The binder covers a surface of L-ectoine synthase made up of several strands, their adjoining loops and a short helix near the N-terminus. Nonpolar side chains lie across the strands, with charged residues nearby. The binder is a 77-residue helical minibinder that presents its first two helices to this surface. All structures and binding effects described here are computed, and none has been checked by experiment.

Target sequence: MIVKTKEEVVGTPREIFAPNGHWISRRYLLAGEGMGFSFHETIILAGTKTHIHYQNHLEAVFCVQGRGEVELIPSGERFLIEEGVMYALDKHDEHYLSASEEMRLICVFNPPLQGNEVHDEKGVYPLKKGQ

Starting binder sequence: QNALFERLMRMIRFLMRDSKRRQKISALKYLLMMLRAEKEEEEDEEDKETIEEVMQIIERILQQLEKEEEEESSQNQ

The predicted pose of the binder on its target:
Amino acid sequence: MIVKTKEEVVGTPREIFAPNGHWISRRYLLAGEGMGFSFHETIILAGTKTHIHYQNHLEAVFCVQGRGEVELIPSGERFLIEEGVMYALDKHDEHYLSASEEMRLICVFNPPLQGNEVHDEKGVYPLKKGQ
Amino acid sequence: QNALFERLMRMIRFLMRDSKRRQKISALKYLLMMLRAEKEEEEDEEDKETIEEVMQIIERILQQLEKEEEEESSQNQ
């Protein structure tokens, strides 16, 4: 039985801040918990657009609150994300995730994340504009 | 440059409304540590200056929150 409170995650190594200021990730379950998946609460800050390509994980996302959009790459197909919408990157889909309003998302990854990953296919997300 | 400042300030404002004082202190300390590391790796002088400005704001917020935490503890004795 695993129970984790917000108090056990916020302000610890399980809370990751995007260097570019786009998001905050609160990682309740990671590979070390042995569940076979990871489980995160992610805050996407309003007015942001983030390029994401998880080449080694499938992800399911549920929007608890807020409003944004997923734009698939290369097709350009777009999906409105708002409260009650789930999307799953079942083909390791490269996309943009944007927030018109601050979004609170629940994210599940299979296989699980190790703990300090950021959204950049090169492993480090630069603070430079346009990347 | 204003965009980075605004995004980091939104992150701070989110933390200030999302948590109780003890968690705010812990989260801001961790954010400050992360920003210090990012400043050392940053090559753009304008972005580096932005990060430094935000770090100073966080330090002032932490000073006030820690003072309030200390005062509350003293009243409960």

Each trial changes the running best, initially the starting binder, and is compared with it.

## Trial 1: M11E/A27Q

With M11E/A27Q, the modelled complex seems far more loosely bound. Binder M11, in helix 1, rests against target F17, G21, I24 and L45, while A27 in helix 2 grazes V10, G11, E15 and F17. The variant cannot be placed reliably on the target. Burying a charge among nonpolar groups is a plausible cause, but the larger glutamine may also contribute. Neither change is kept.

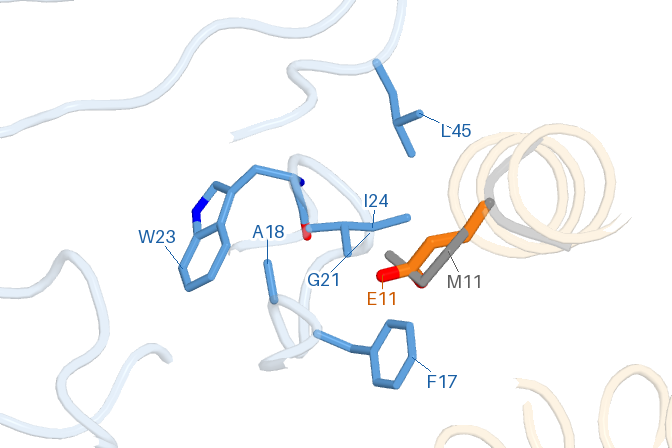
M11E is laid onto the earlier pose near target F17, G21, I24 and L45, with the old side chain gray, the new one orange and target residues blue. Throughout, dashed lines are the polar contacts of just the one model drawn; the text goes by what most predictions agree on, which may be fewer bonds.

## Trial 2: R17S/D47R

R17S/D47R likely makes the binder much looser than the running best. Binder R17 in helix 1 forms a salt bridge with target E102, whereas D47 in helix 3 has no lasting target contact. No dependable binding position emerges for the variant. Serine cannot supply the ion pair, although the charge reversal at 47 may matter too. Both changes are dropped.

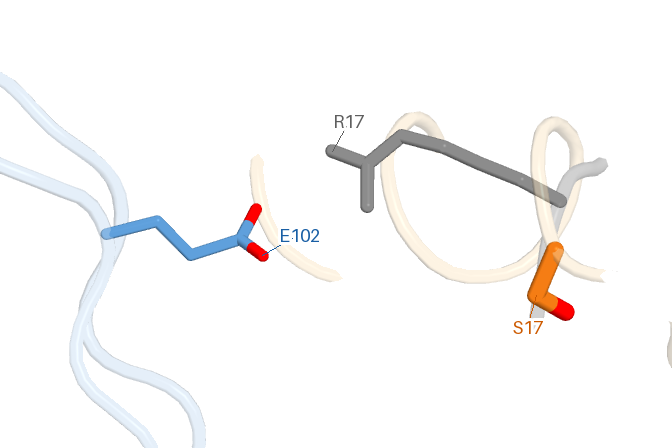
R17S is laid onto the earlier pose beside target E102.

## Trial 3: Y30N

Grafting Y30N onto the running best improves its predicted grip on the target. In helix 2, the tyrosine lies against target T12, P13 and F17. Asparagine retains the F17 contact and hydrogen-bonds to the backbone of T12 and E15, while binder M34 gains contact with target P19. A compact amide appears to suit this exposed backbone better than a bulky ring does. Y30N is carried forward.

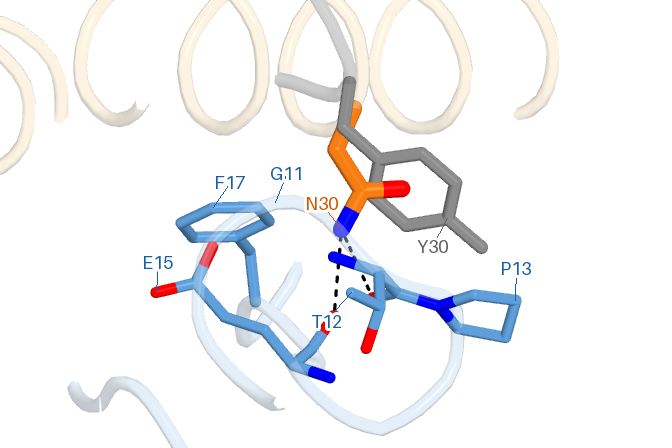
Y30N is shown with target G11, T12, P13, E15 and F17.

## Trial 4: I51Y

With I51Y, the binder may well bind more avidly, according to the prediction. The isoleucine in helix 3 makes no persistent target contact, and tyrosine only brushes target P19. Elsewhere, binder K20 pairs with target E7 and N30 gains a hydrogen bond to E15, while binder D18 loses its links to the K6 backbone and R26. These mixed shifts do not clearly explain the gain. I51Y joins Y30N in the running best.

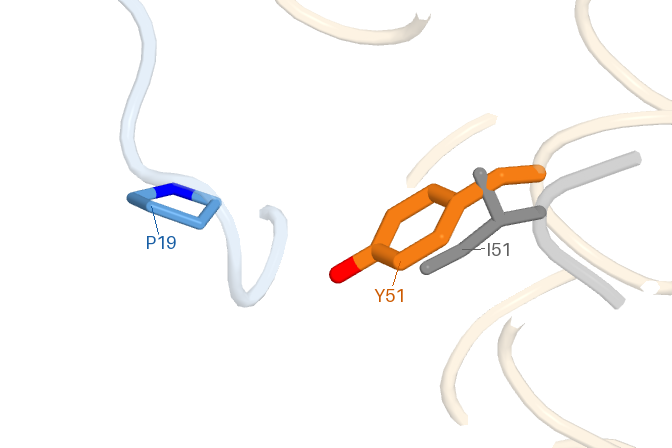
I51Y is shown with target P19.

## Trial 5: F14W/Q23Y

Should the binder carry F14W/Q23Y, its affinity is expected to hold roughly steady. Binder F14 in helix 1 sits against target I24, I43 and E102. Tryptophan contacts I24, R26, I43 and L45 and hydrogen-bonds to E102. In helix 2, tyrosine at 23 extends the glutamine's contact with E7 to K6 and V10, but the salt bridge from binder K20 to E7 disappears. The larger rings seem to fit without net benefit, and neither is kept.

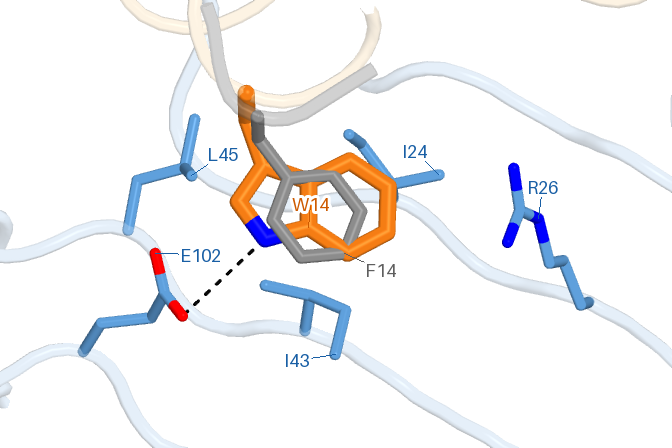
F14W is shown with target I24, R26, I43, L45 and E102.

## Trial 6: F14Y/A27S

F14Y/A27S leaves the predicted interaction with the target about as it was. Tyrosine meets the same target residues as phenylalanine: I24, I43 and E102. Serine replaces the alanine's glancing contacts with a hydrogen bond to target E15. Preserving a ring at 14 and a small side chain at 27 probably accounts for the tolerance. The running best is unchanged.

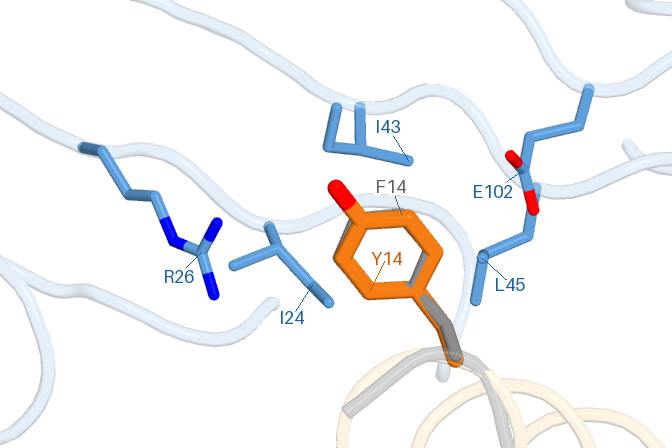
F14Y is shown with target I24, R26, I43, L45 and E102.

## Trial 7: L8A

With L8A, the modelled complex seems much more loosely bound. The helix 1 leucine only skims target P19 and G21, and alanine has no consistent target contact. Nearby, binder L4 leaves target N20, R7 moves its backbone hydrogen bond from N20 to P19, and R10 loses its bond to the backbone of A46. The leucine may therefore help seat the helix despite its slight direct contact. L8 is retained.

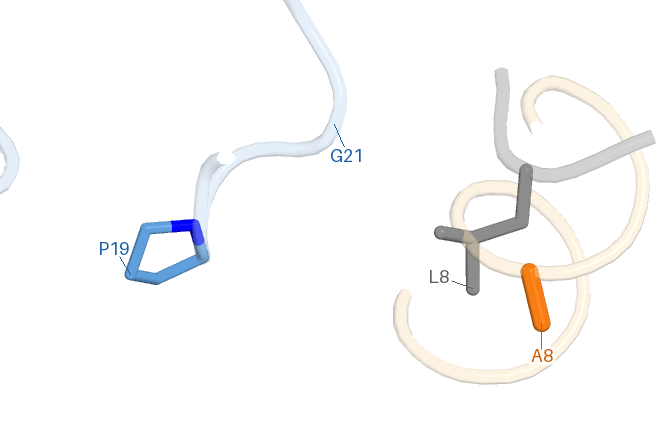
L8A is shown with target P19 and G21.

## Trial 8: L31F

L31F is predicted to make a far looser binder than the running best. Both side chains contact target F17 from helix 2. Binder D18 regains its links to the K6 backbone and R26, while K20 loses E7. The contacts do not explain so large a loss, although a rigid ring may fit this space poorly. The change is discarded.

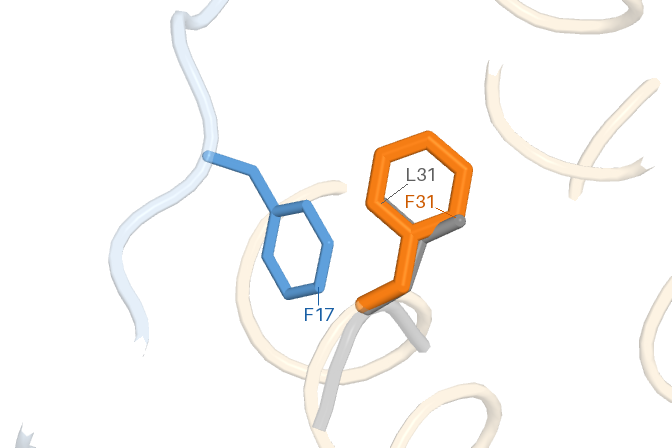
L31F is shown with target F17.

## Trial 9: Y51K

Grafting Y51K onto the running best loosens its computed grip. Lysine gives up the tyrosine's light touch on target P19. Binder K20 loses its salt bridge to E7 and N30 a hydrogen bond to E15, although D18 gains salt bridges to R26 and R104. This largely reverses the shifts of trial 4, suggesting that position 51 acts indirectly on how the binder sits. Y51 stays.

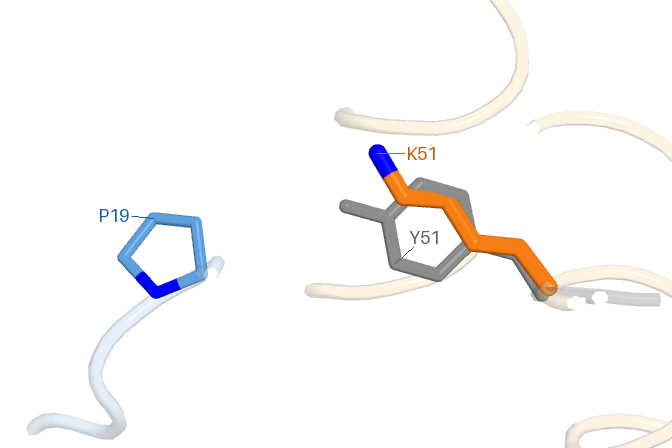
Y51K is shown with target P19.

## Trial 10: D18N

With D18N, the binder may well bind far less avidly, as modelled. The helix 1 aspartate forms a salt bridge with target K6, which asparagine reduces to a hydrogen bond. Binder Q23 also loses contact with E7, and N30 loses a hydrogen bond to E15. Since the two side chains are similar in size, the missing negative charge is the likely cause. D18 is retained.

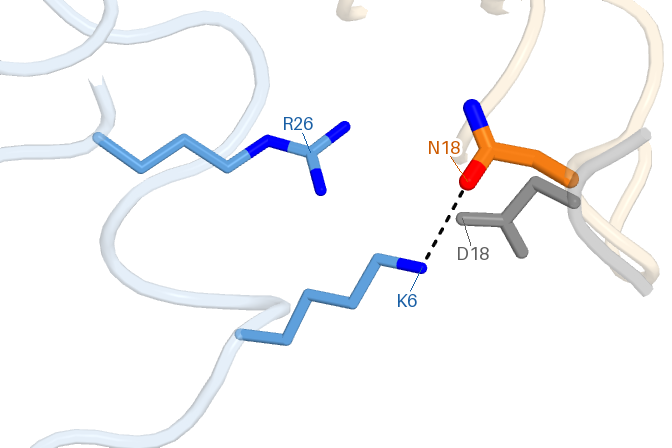
D18N is shown with target K6 and R26.

## Trial 11: F14M

Should the binder carry F14M, its affinity is expected to fall sharply. Phenylalanine lies against target I24, I43 and E102, whereas the methionine variant finds no well-defined position on the target. Given the tolerated variants containing tryptophan and tyrosine, this site seems to need a flat ring, and a flexible nonpolar chain is insufficient. The change is dropped.

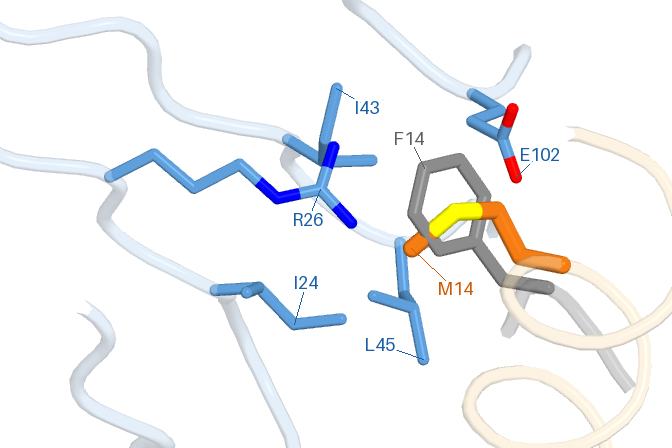
F14M is shown with target I24, R26, I43, L45 and E102.

## Trial 12: R10F/Q23G

R10F/Q23G greatly weakens the predicted interaction. Binder R10 in helix 1 hydrogen-bonds to the backbone of target A46, while phenylalanine instead contacts F17 and L45. Glycine removes the contact of Q23 with E7. The binder shifts on the target, and its L4 and R7 lose their hold on N20. The new ring may favor another placement, or glycine may destabilize helix 2, but the trial cannot separate these effects. Neither change is kept.

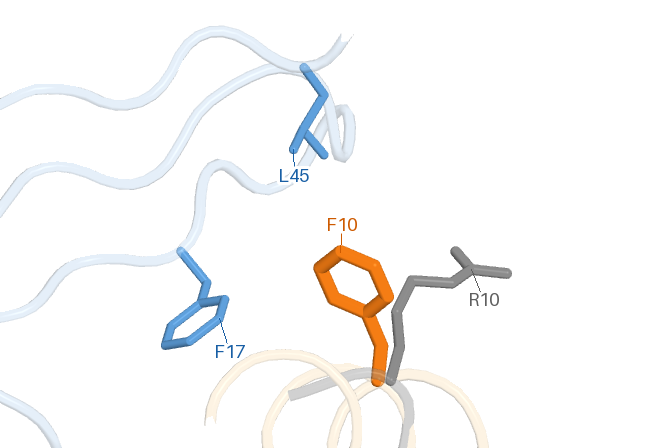
R10F is shown near target F17 and L45, with the old binder laid onto the new pose.

## Trial 13: M11I

With M11I, the modelled complex seems more loosely bound. Isoleucine touches the same target residues as methionine, F17, G21, I24 and L45, so the contacts alone do not explain the decline. An unbranched, flexible side chain may fill this nonpolar patch better than one that branches close to the helix backbone. M11 stays.

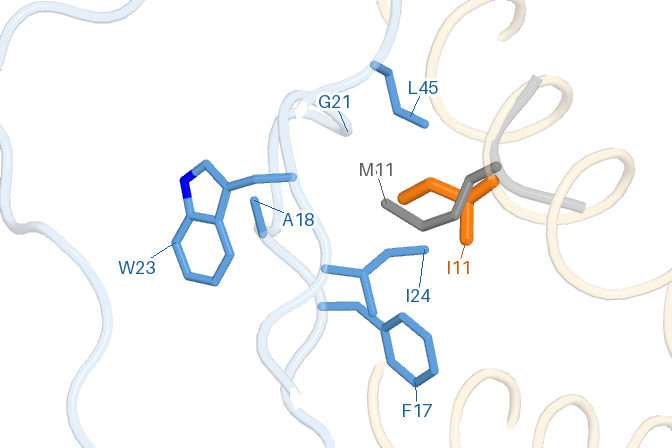
M11I is shown with target F17, G21, I24 and L45.

## Trial 14: A27R/L31M

A27R/L31M likely makes the binder far looser than the running best. Where alanine made only light contact, arginine presses on target V10 and forms a salt bridge with E15, but it also approaches the like-charged R26. Methionine keeps the leucine's contact with F17. Binder D18 loses its salt bridge to K6, and Q23 leaves E7. Crowding and repulsion at 27 are plausible causes, although L31M may share responsibility. Both changes are discarded.

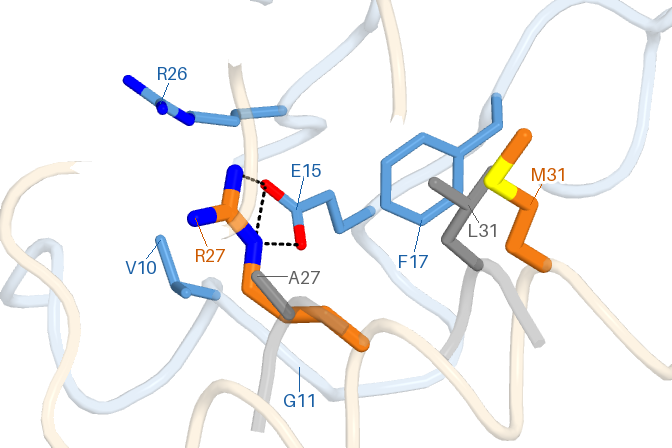
A27R/L31M is shown with target V10, G11, E15, F17 and R26.

## Trial 15: D18Q

Grafting D18Q onto the running best greatly loosens its predicted grip. Like asparagine, glutamine offers target K6 a hydrogen bond in place of a salt bridge, and binder N30 again loses a bond to E15. Both amide lengths fare poorly, supporting the inference that this basic part of the target needs a negative charge. D18 remains.

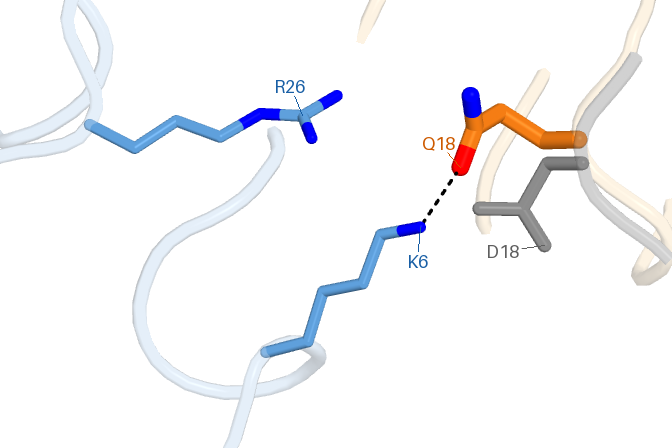
D18Q is shown with target K6 and R26.

## Trial 16: R7N/Y51H

With R7N/Y51H, the binder may well bind more avidly in the model. In helix 1, asparagine preserves the arginine's hydrogen bond to the backbone of target N20 and its contact with G21, but no longer reaches H22. Histidine lacks the tyrosine's slight contact with P19. Binder F14 and D18 both re-engage target R26, and D18 bonds to the K6 backbone, while R10 loses A46 and K20 loses E7. A shorter polar residue seems sufficient at 7, but neither change can be credited separately. Both are carried forward.

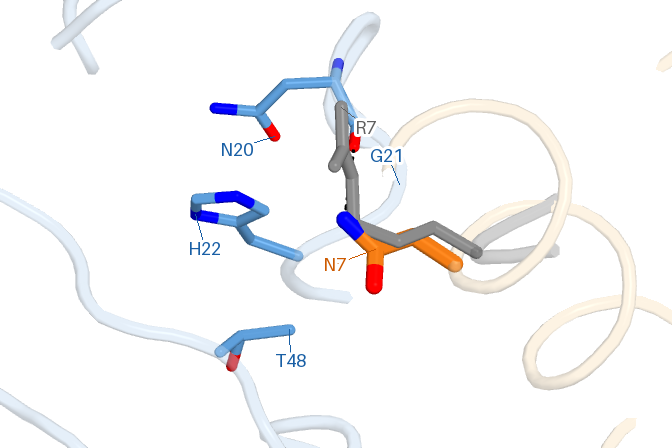
R7N is shown with target N20, G21, H22 and T48.

## Trial 17: F14D

Should the binder carry F14D, its predicted affinity will fall steeply. Phenylalanine now contacts target I24, R26, I43 and E102, whereas aspartate touches F17 in a displaced complex. Binder N7 loses its bond to the N20 backbone, and R17 loses its salt bridge to E102. A small acid probably cannot replace the ring against the isoleucines and may be repelled by E102. F14 is retained.

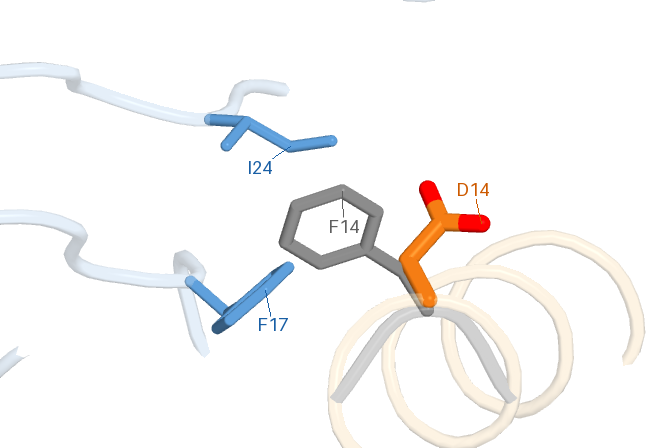
F14D is shown near target F17 and I24, with the old binder laid onto the new pose.

## Trial 18: S26K

S26K leaves the computed interaction essentially unchanged. The helix 2 serine rests on target G11, while lysine hydrogen-bonds to the backbone of E7 and V10. Binder K20 regains E7 and N30 bonds to E15, but F14 and D18 lose target R26. The gains and losses appear to offset each other, and S26K is not adopted.

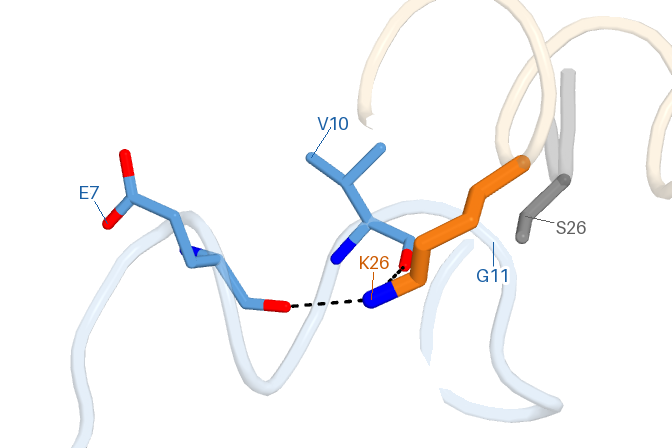
S26K is shown with target E7, V10 and G11.

## The final design

The best design comes from trial 16. It differs from the starting binder by R7N/Y30N/I51H, has a confidently modelled interface and is predicted to bind far more tightly.

Final binder sequence: QNALFENLMRMIRFLMRDSKRRQKISALKNLLMMLRAEKEEEEDEEDKETHEEVMQIIERILQQLEKEEEEESSQNQ

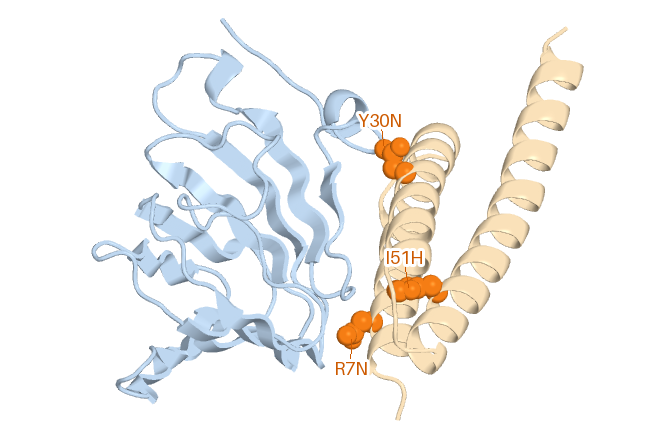
The final complex is shown with the target pale blue, the binder pale orange and the side chains that differ from the start as orange spheres.

## What this target wants from a binder

The predictions favor a nonpolar core against the target's strands. Binder M11 covers target F17, I24 and L45, supported by L15 and L31, while an aromatic residue at 14 covers I24 and I43. Phenylalanine serves there, with tyrosine and tryptophan tolerated in paired changes. Leucine is also favored at 8, despite its marginal contact.

Around this core, the predictions favor aspartate at binder position 18, facing target K6, R26 and R104. Arginine at 17 pairs with target E102, though its contribution is not isolated. Asparagines at 7 and 30 bond to loop backbone, at target N20 and G11 in the final design, and the benefit at 30 is seen on its own. Position 27 appears best kept small. At 51, tyrosine is preferred to isoleucine or lysine, and histidine does well alongside R7N.

The predictions disfavor losing the ring at 14, neutralizing 18, placing isoleucine at 11 or phenylalanine at 31, and shortening 8 to alanine. Paired changes also caution against an acid at 11 and long side chains at 27. Added contacts alone are a poor guide, since several variants gain hydrogen bonds or salt bridges with no predicted improvement.